Reshaping an antibody against Fe2+ transport system protein A

The surface covered on this target, Fe2+ transport system protein A from Cyanophyceae, combined two helical stretches, neighbouring strands and the loops between them, and offered both hydrophobic and charged side chains. The binder was an antibody Fv.

Target sequence: MNALSQVAIGQTQIVARLNTKEAIVRRKLMALGITPGSNLTVEQRFPSYIVKVGHTRAALDRELAASIFVQ

Starting binder: VH: QVQLKQSGAELVRPGASVKLSCKASGYAIILHRMNWLKKRPGQGLEWIARIYPYLGSIYYNENFKDKATLTAEKSSSNVYMQLSSLTSEDSAVYFCARIEYGYSDGKEFLEAVWGTGTTVTVSS VL: DIVMTQSQKFMSTSGGDRVSITCKTSQNIGYVLAWFQQKPGQSPKLLIYSASNRHTGVSDRFTGSGSGTEFIFTISYAQSEDLADYFCHQLYSESQTFGAGTKLELK

Here is the predicted structure of the unmutated complex.
Amino acid sequence: MNALSQVAIGQTQIVARLNTKEAIVRRKLMALGITPGSNLTVEQRFPSYIVKVGHTRAALDRELAASIFVQ
Amino acid sequence: QVQLKQSGAELVRPGASVKLSCKASGYAIILHRMNWLKKRPGQGLEWIARIYPYLGSIYYNENFKDKATLTAEKSSSNVYMQLSSLTSEDSAVYFCARIEYGYSDGKEFLEAVWGTGTTVTVSS
Amino acid sequence: DIVMTQSQKFMSTSGGDRVSITCKTSQNIGYVLAWFQQKPGQSPKLLIYSASNRHTGVSDRFTGSGSGTEFIFTISYAQSEDLADYFCHQLYSESQTFGAGTKLELK
């Protein structure tokens, strides 16, 4: 289980866990399609994370991205 | 309709402290970073610090670490900055601002939402 | 900290002319540079982000270019409503910094 900071850019990963106690943060990630079992690809880490989930892309700040673990 | 409403002007004496507020509406403050900035006449903007209420993390400009203290109160959607040991050099307009990258319409963009500003005047 | 240098503190315009403002950075910041406009008594307004992208609703008279350590902001036809302070901003590091600003004045 790896953090998004550790994965190869451009490789499809599977979301394993959302590591946050804040329900509102979890709901934000889920609204972006970031849920356990989803495919996720990190396309950029700077100036923000750009992640592809399905056919959509989202920007995440570094601290929010740290809540996402993949396998 | 994100809005940042700041508290009113402050006239304070040297050596005192003041606590400035920034009330957010149209978003949950725990989800976003909030910055504080200083503007003096004839000078550029200075970034003071930012707070990320989700983790409680705060990152201070080294020049302000002994001057400013940031807090947040998510129940009231407020972010605060306390300025201590005021001198005439602290007389300025202070802004809160959300400055962060987003993604929409197939491209990355920068979002910048500024508060209305709070004038602090330190008079002897 | 990343030092943002705007060598011109003041610039004058007679109206209708081209105005260019340079921002130099003390280290390579890639494209992570923005340009803001600020008028007296107002909050800053974002004009250009990521060196060359216009923010939504910003006139195409405003352009930005450059990368790395040198960036240029241009007003193609200066108008009276463009009289303001203009400053560059970097979000490359956690410790954000701004240029000291360039005031555009009527000649």
């Amino acid at each position: 289980m790896n953090a998004l900071s550790q994965v190869a850019i451009g490789q499809t990963q599977i979301v394993a866990r959302l590591n946050t106690k804040e329900a509102i943060v979890r709901r934000k990630l889920m609204a972006l399609g970031i849920t356990p079992g989803s495919n996720l690809t990190v396309e950029q880490r700077f100036p923000s994370y750009i992640v592809k989930v399905g056919h959509t892309r989202a920007a995440l700040d570094r601290e929010l991205a740290a809540s996402i673990f993949v396998q | 309709q994100v809005q940042l409403k700041q508290s009113g002007a402050e006239l304070v004496r040297p050596g005192a402290s003041v606590k400035l507020s920034c009330k957010a509406s149209g978003y949950a403050i725990i989800l976003h970073r909030m910055n504080w900035l200083k503007k003096r006449p004839g000078q550029g903007l200075e970034w003071i610090a930012r707070i990320y209420p989700y983790l409680g993390s705060i990152y201070y400009n080294e020049n302000f670490k002994d001057k400013a203290t940031l807090t947040a109160e998510k129940s009231s959607s407020n972010v605060y900055m306390q300025l201590s040991s005021l001198t005439s050099e602290d007389s300025a307009v202070y802004f809160c601002a959300r400055i962060e990258y987003g993604y929409s319409d197939g491209k990355e963009f920068l979002e910048a939402v500024w508060g209305t500003g709070t004038t602090v005047t330190v008079s002897s | 900290d990343i030092v943002m240098t705007q060598s011109q503190k003041f610039m004058s315009t007679s109206g209708g002319d081209r105005v260019s403002i340079t921002c130099k950075t003390s280290q390579n910041i890639g494209y992570v540079l923005a340009w803001f406009q600020q008028k007296p008594g107002q909050s800053p307004k974002l004009l250009i982000y990521s060196a060359s992208n216009r923010h939504t609703g910003v006139s195409d008279r405003f352009t930005g270019s450059g990368s790395g350590t040198e960036f240029i902001f241009t007003i193609s036809y200066a108008q009276s409503e463009d009289l303001a302070d203009y400053f560059c901003h970097q979000l490359y590091s956690e410790s954000q910094t701004f240029g000291a600003g360039t005031k555009l004045e009527l000649k």

All structures and binding outcomes here were computed, not measured. Binder residues carry HC or LC, for heavy or light chain, and are numbered sequentially along each chain; residues without a prefix are the target's. Each variant was built on and compared with the template, the best design up to that point.

Given HC Y101N, the variant was expected to fall far short of the template in binding. The tyrosine, in CDR-H3, had rested against P47, and the variant yielded no reliable bound structure. Aromatic rings stack well on proline, which a small polar asparagine probably could not do.

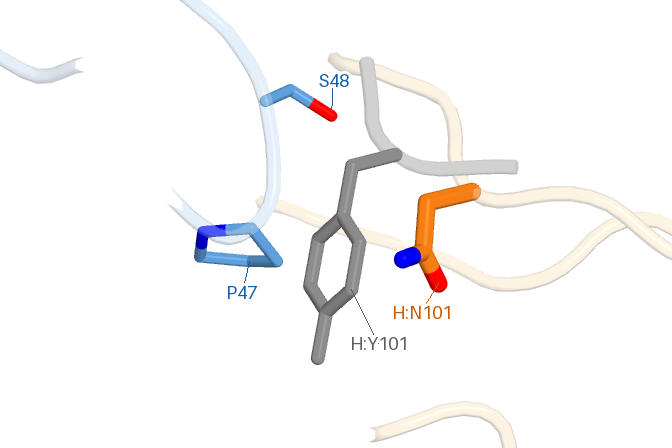
HC Y101N near P47 and S48, with the old side chain gray, the new one orange and target residues blue. Each close-up shows one of several predicted models, with close polar atoms joined by dashes; only those that persist from model to model count as bonds in the text.

The binder was next changed by LC L91M, and predicted binding improved. Leucine and methionine at this CDR-L3 position both only grazed F46, so the contacts did not explain the gain. The variant became the template.

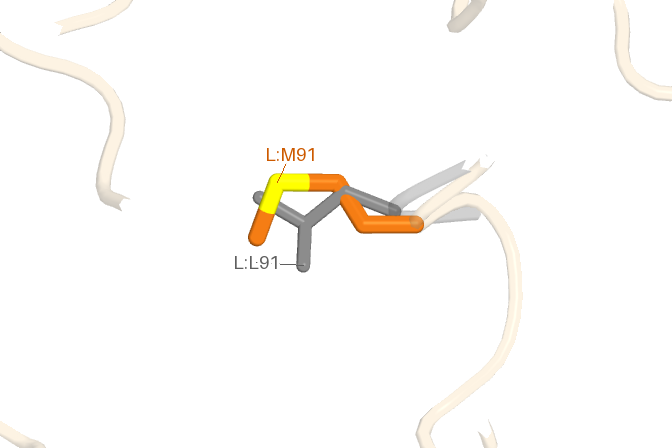
LC L91M, with no target residue close enough to be drawn.

What HC Y54G produced was tighter predicted binding, and it was carried forward. The CDR-H2 tyrosine had hydrogen-bonded to T20 and S67 and lain against T20, E22, V25 and L64, whereas glycine only brushed T20, E22 and V25. Elsewhere, the HC L31 backbone gained a hydrogen bond to K28 and HC R33 settled against D61 and E63, while HC Y52 and HC S57 lost their hydrogen bonds to D61 and E63, respectively. Removing the ring may have let the loops seat better: a side chain with many contacts can still be in the way.

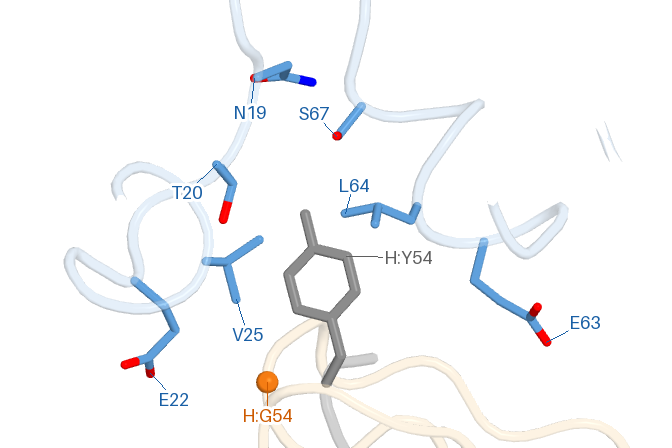
HC Y54G near T20, E22, V25, L64 and S67.

The call for HC R33N with HC Y52H was that predicted binding went sharply down. The CDR-H1 arginine had formed a salt bridge with E63, and the CDR-H2 tyrosine had covered D61, E63 and L64. No dependable complex emerged. Losing a positive charge beside two acidic residues was a plausible cause, though the smaller ring could also have contributed.

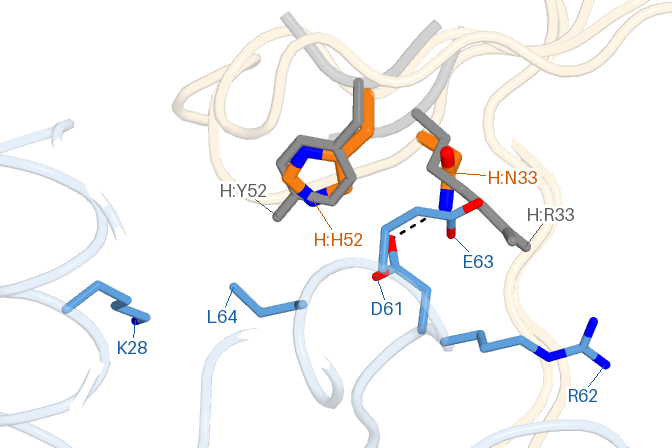
HC R33N and HC Y52H near D61, R62, E63 and L64.

All told, the HC L55P variant was predicted to bind much more weakly. The CDR-H2 leucine had leaned on E63 and L64, and with proline the binder found no convincing placement. Proline has less reach and restricts the backbone, so it may have cost both packing and loop shape.

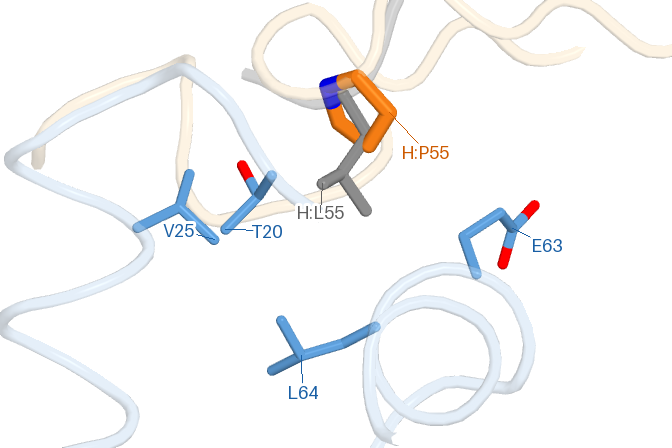
HC L55P, laid onto the earlier design's pose, near T20, V25, E63 and L64.

Given HC S57D and HC Y103M, the variant was expected to bind far less well than the template. The CDR-H2 serine had just reached E63, while the CDR-H3 tyrosine had spread across I50, R57, A58 and A59. The variant's position on the target was left uncertain. Aspartate may have repelled E63, and methionine lacked a flat ring to cover the strands, but the two effects could not be separated.

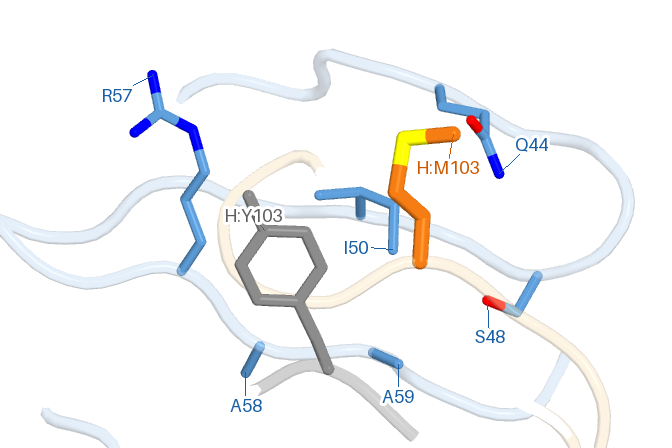
HC Y103M, laid onto the earlier design's pose, near I50, R57, A58 and A59.

With the binder changed by HC A28S and HC E108L, predicted binding was enhanced, and both changes entered the template. In CDR-H1, the serine lightly touched I24, where alanine had made no consistent contact. In CDR-H3, leucine gave up the glutamate's hydrogen bonds to Q44 and S48 but nestled against P47, S48 and I50. A hydrophobic side chain may have suited that largely nonpolar spot better than a charge, although neither change was tried alone.

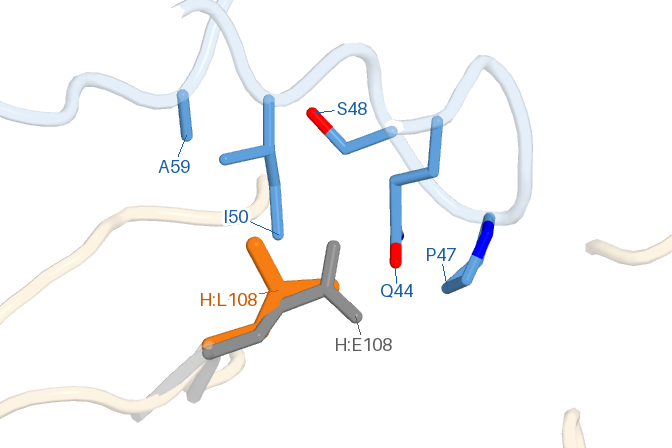
HC E108L near Q44, P47, S48 and I50.

What HC R33K and HC G54H produced together was much weaker predicted binding. Lysine kept the arginine's contact with D61 and salt bridge with E63. Histidine pressed on V25, where glycine had skimmed K21, E22 and V25. HC Y52 regained its hydrogen bond to D61, but HC L55 came away from L64, HC Y59 left E63, and LC E94 drew near the like-charged E63. Restoring bulk at HC 54 may have displaced the loop, or lysine may have been a poor substitute despite its charge.

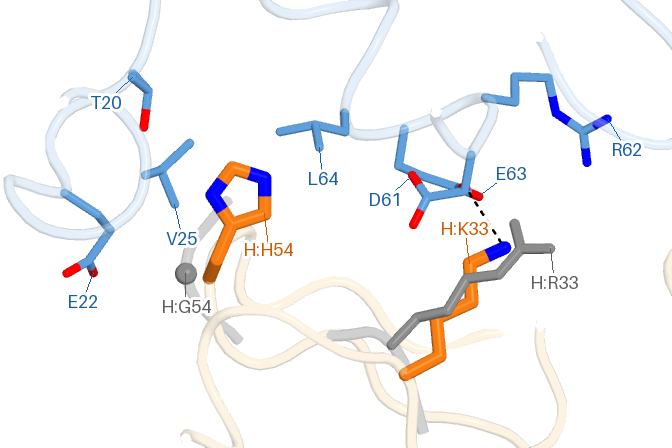
HC R33K and HC G54H near E22, V25, D61 and E63.

For HC L55G with LC V32K, the call was a steep drop in predicted binding. The leucine had contacted E63 and L64, and the CDR-L1 valine P47; the variant gave no trustworthy complex. Glycine removed a hydrophobic side chain and lysine brought a charge to a nonpolar contact, so either could have been responsible.

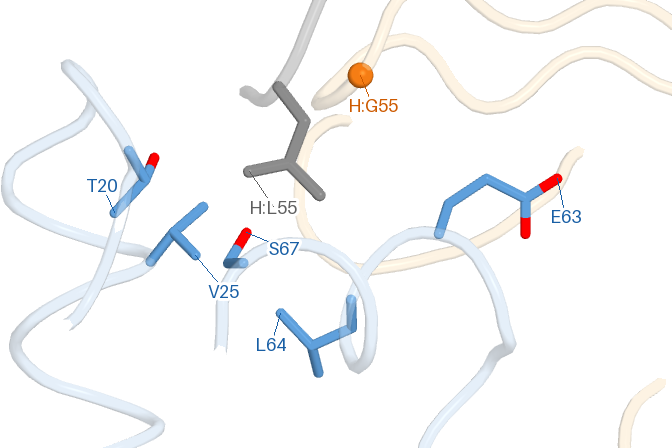
HC L55G near T20, V25, E63 and L64.

All told, the variant with LC V32S and LC E94K was predicted to bind more weakly. Serine still met P47, as valine had. In CDR-L3, lysine still lay against R62 but lost the glutamate's salt bridge to it. A new hydrogen bond from the LC Y92 backbone to R62 and the departure of HC E100 from the like-charged D61 apparently did not compensate. Charge reversal beside R62 was a likely cost, though the more polar serine may have shared the blame.

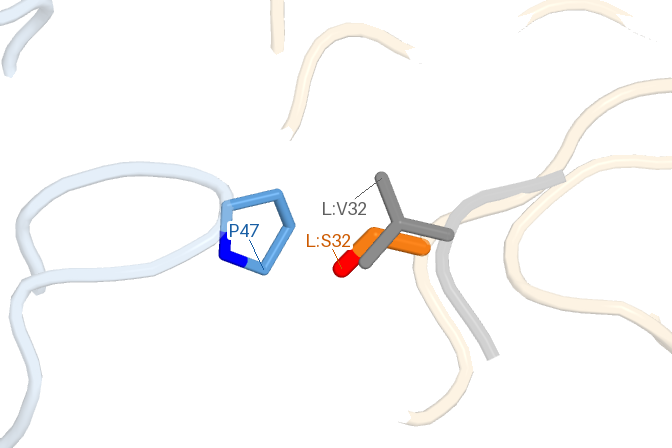
LC V32S beside P47.

Given HC I30L and HC Y101W, the variant was expected to surpass the template in binding, and it took its place. The CDR-H1 leucine kept isoleucine's contacts with E22 and I24, and tryptophan kept tyrosine's with P47 and S48. HC G54 also gained a backbone-to-backbone hydrogen bond with E22. A broader ring on P47 would fit the earlier asparagine result, but the gain belonged to the pair.

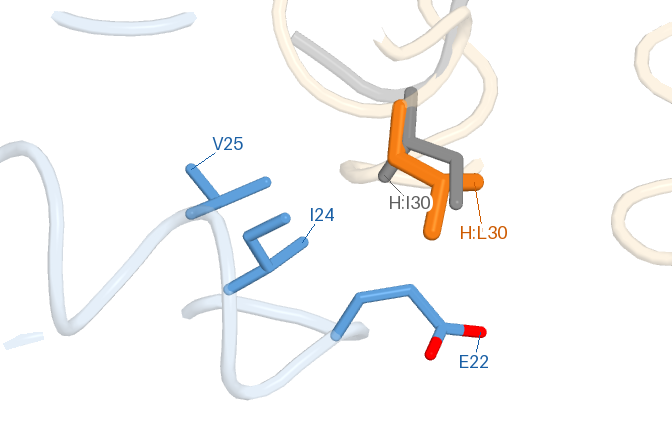
HC I30L near E22, I24 and V25.

When the binder was changed by HC R33Y, severe impairment of binding was predicted. In this template the arginine had formed salt bridges with both D61 and E63. Tyrosine touched both and hydrogen-bonded to the E63 backbone, but offered no charge. HC Y59 gained a hydrogen bond to E63, while HC G54 lost its bond to E22 and LC E94 its packing against R62. This single change suggested that neutral contacts could not replace arginine at the acidic pair.

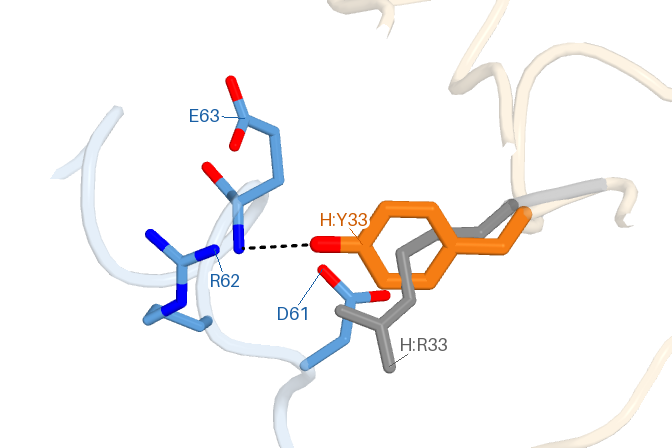
HC R33Y near D61, R62 and E63.

What HC G102F produced was essentially unaltered predicted binding, so the template stood. Glycine and phenylalanine at this CDR-H3 position each made only glancing contact with A59, suggesting that the added ring found little to cover.

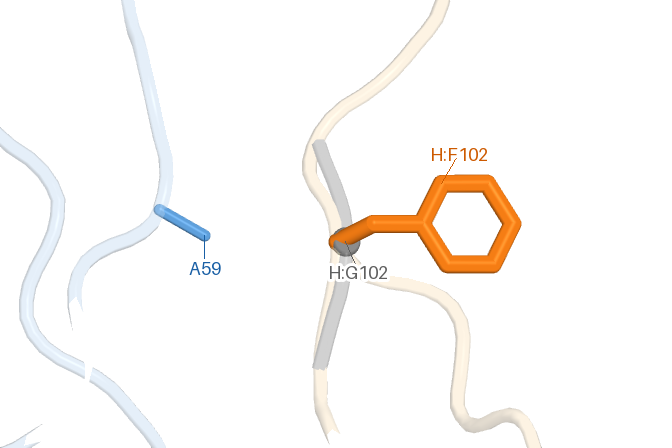
HC G102F beside A59.

The call for LC Y31F was that predicted binding stayed about flat, and the tyrosine was kept. It had contacted P47 from CDR-L1, whereas phenylalanine made no lasting contact with the target. That contact therefore seemed dispensable, perhaps because other residues also covered P47.

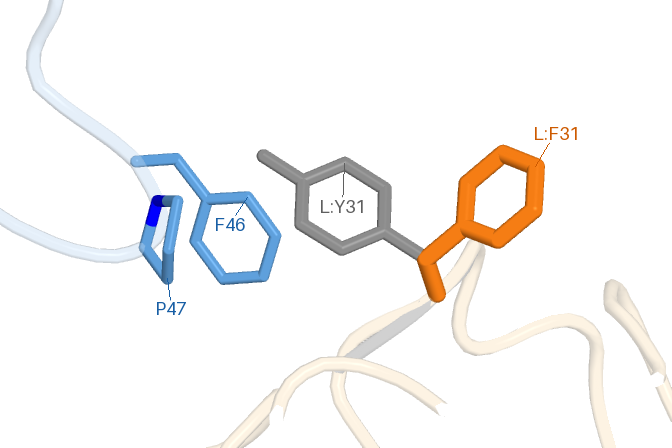
LC Y31F near F46 and P47.

All told, the variant with HC G54A and HC L108I was predicted to bind more weakly. Alanine lost glycine's backbone hydrogen bonds with K21 and E22 and only grazed E22, I24 and V25. Isoleucine held P47 and I50 but lost leucine's contact with S48. HC L30 also slipped off E22, HC L55 left T20 and L64, and HC R33 approached the like-charged R62. Even a methyl group may have hindered the close backbone approach, though isoleucine's different branching could also have mattered.

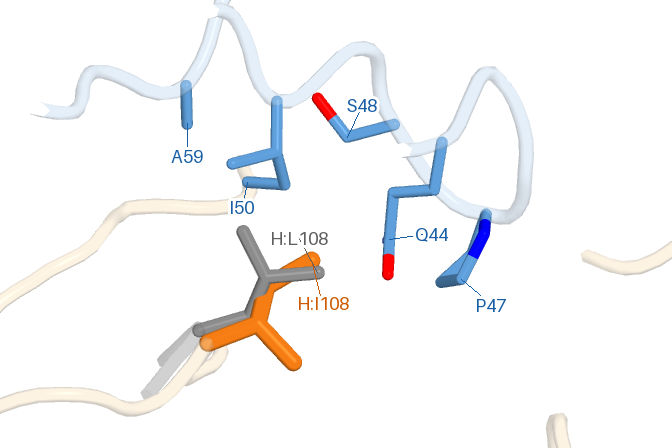
HC L108I near P47, S48 and I50.

The best design overall carried HC A28S, I30L, Y54G, Y101W and E108L, together with LC L91M. It was predicted to bind far better than the starting antibody, with a confidently modelled interface.

Final binder: VH: QVQLKQSGAELVRPGASVKLSCKASGYSILLHRMNWLKKRPGQGLEWIARIYPGLGSIYYNENFKDKATLTAEKSSSNVYMQLSSLTSEDSAVYFCARIEWGYSDGKLFLEAVWGTGTTVTVSS VL: DIVMTQSQKFMSTSGGDRVSITCKTSQNIGYVLAWFQQKPGQSPKLLIYSASNRHTGVSDRFTGSGSGTEFIFTISYAQSEDLADYFCHQMYSESQTFGAGTKLELK

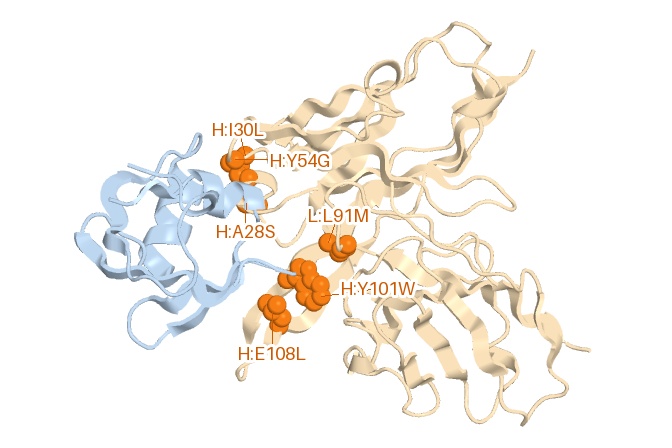
The final complex, with the target pale blue, the binder pale orange and side chains that differ from the start as orange spheres.

At the target's charged patch, the predictions favored complementary charges: arginine at HC 33 for D61 and E63, supported by HC R50 and HC Y52, and glutamate at LC 94 for R62. Around F46, P47 and I50 they favored aromatic and hydrophobic cover, with a large ring at HC 101, leucine at HC 108, valine at LC 32 and HC Y103 extending across the strands. Near the helices they favored leucines at HC 30, 31 and 55, and glycine at HC 54, whose backbone could reach K21 and E22. Several of these preferences rested on paired changes or on contacts alone. The clearest things to avoid were asparagine at HC 101, proline at HC 55 and tyrosine at HC 33; a side chain at HC 54, an acid at HC 57 and a positive charge at LC 32 or 94 also appeared unfavorable.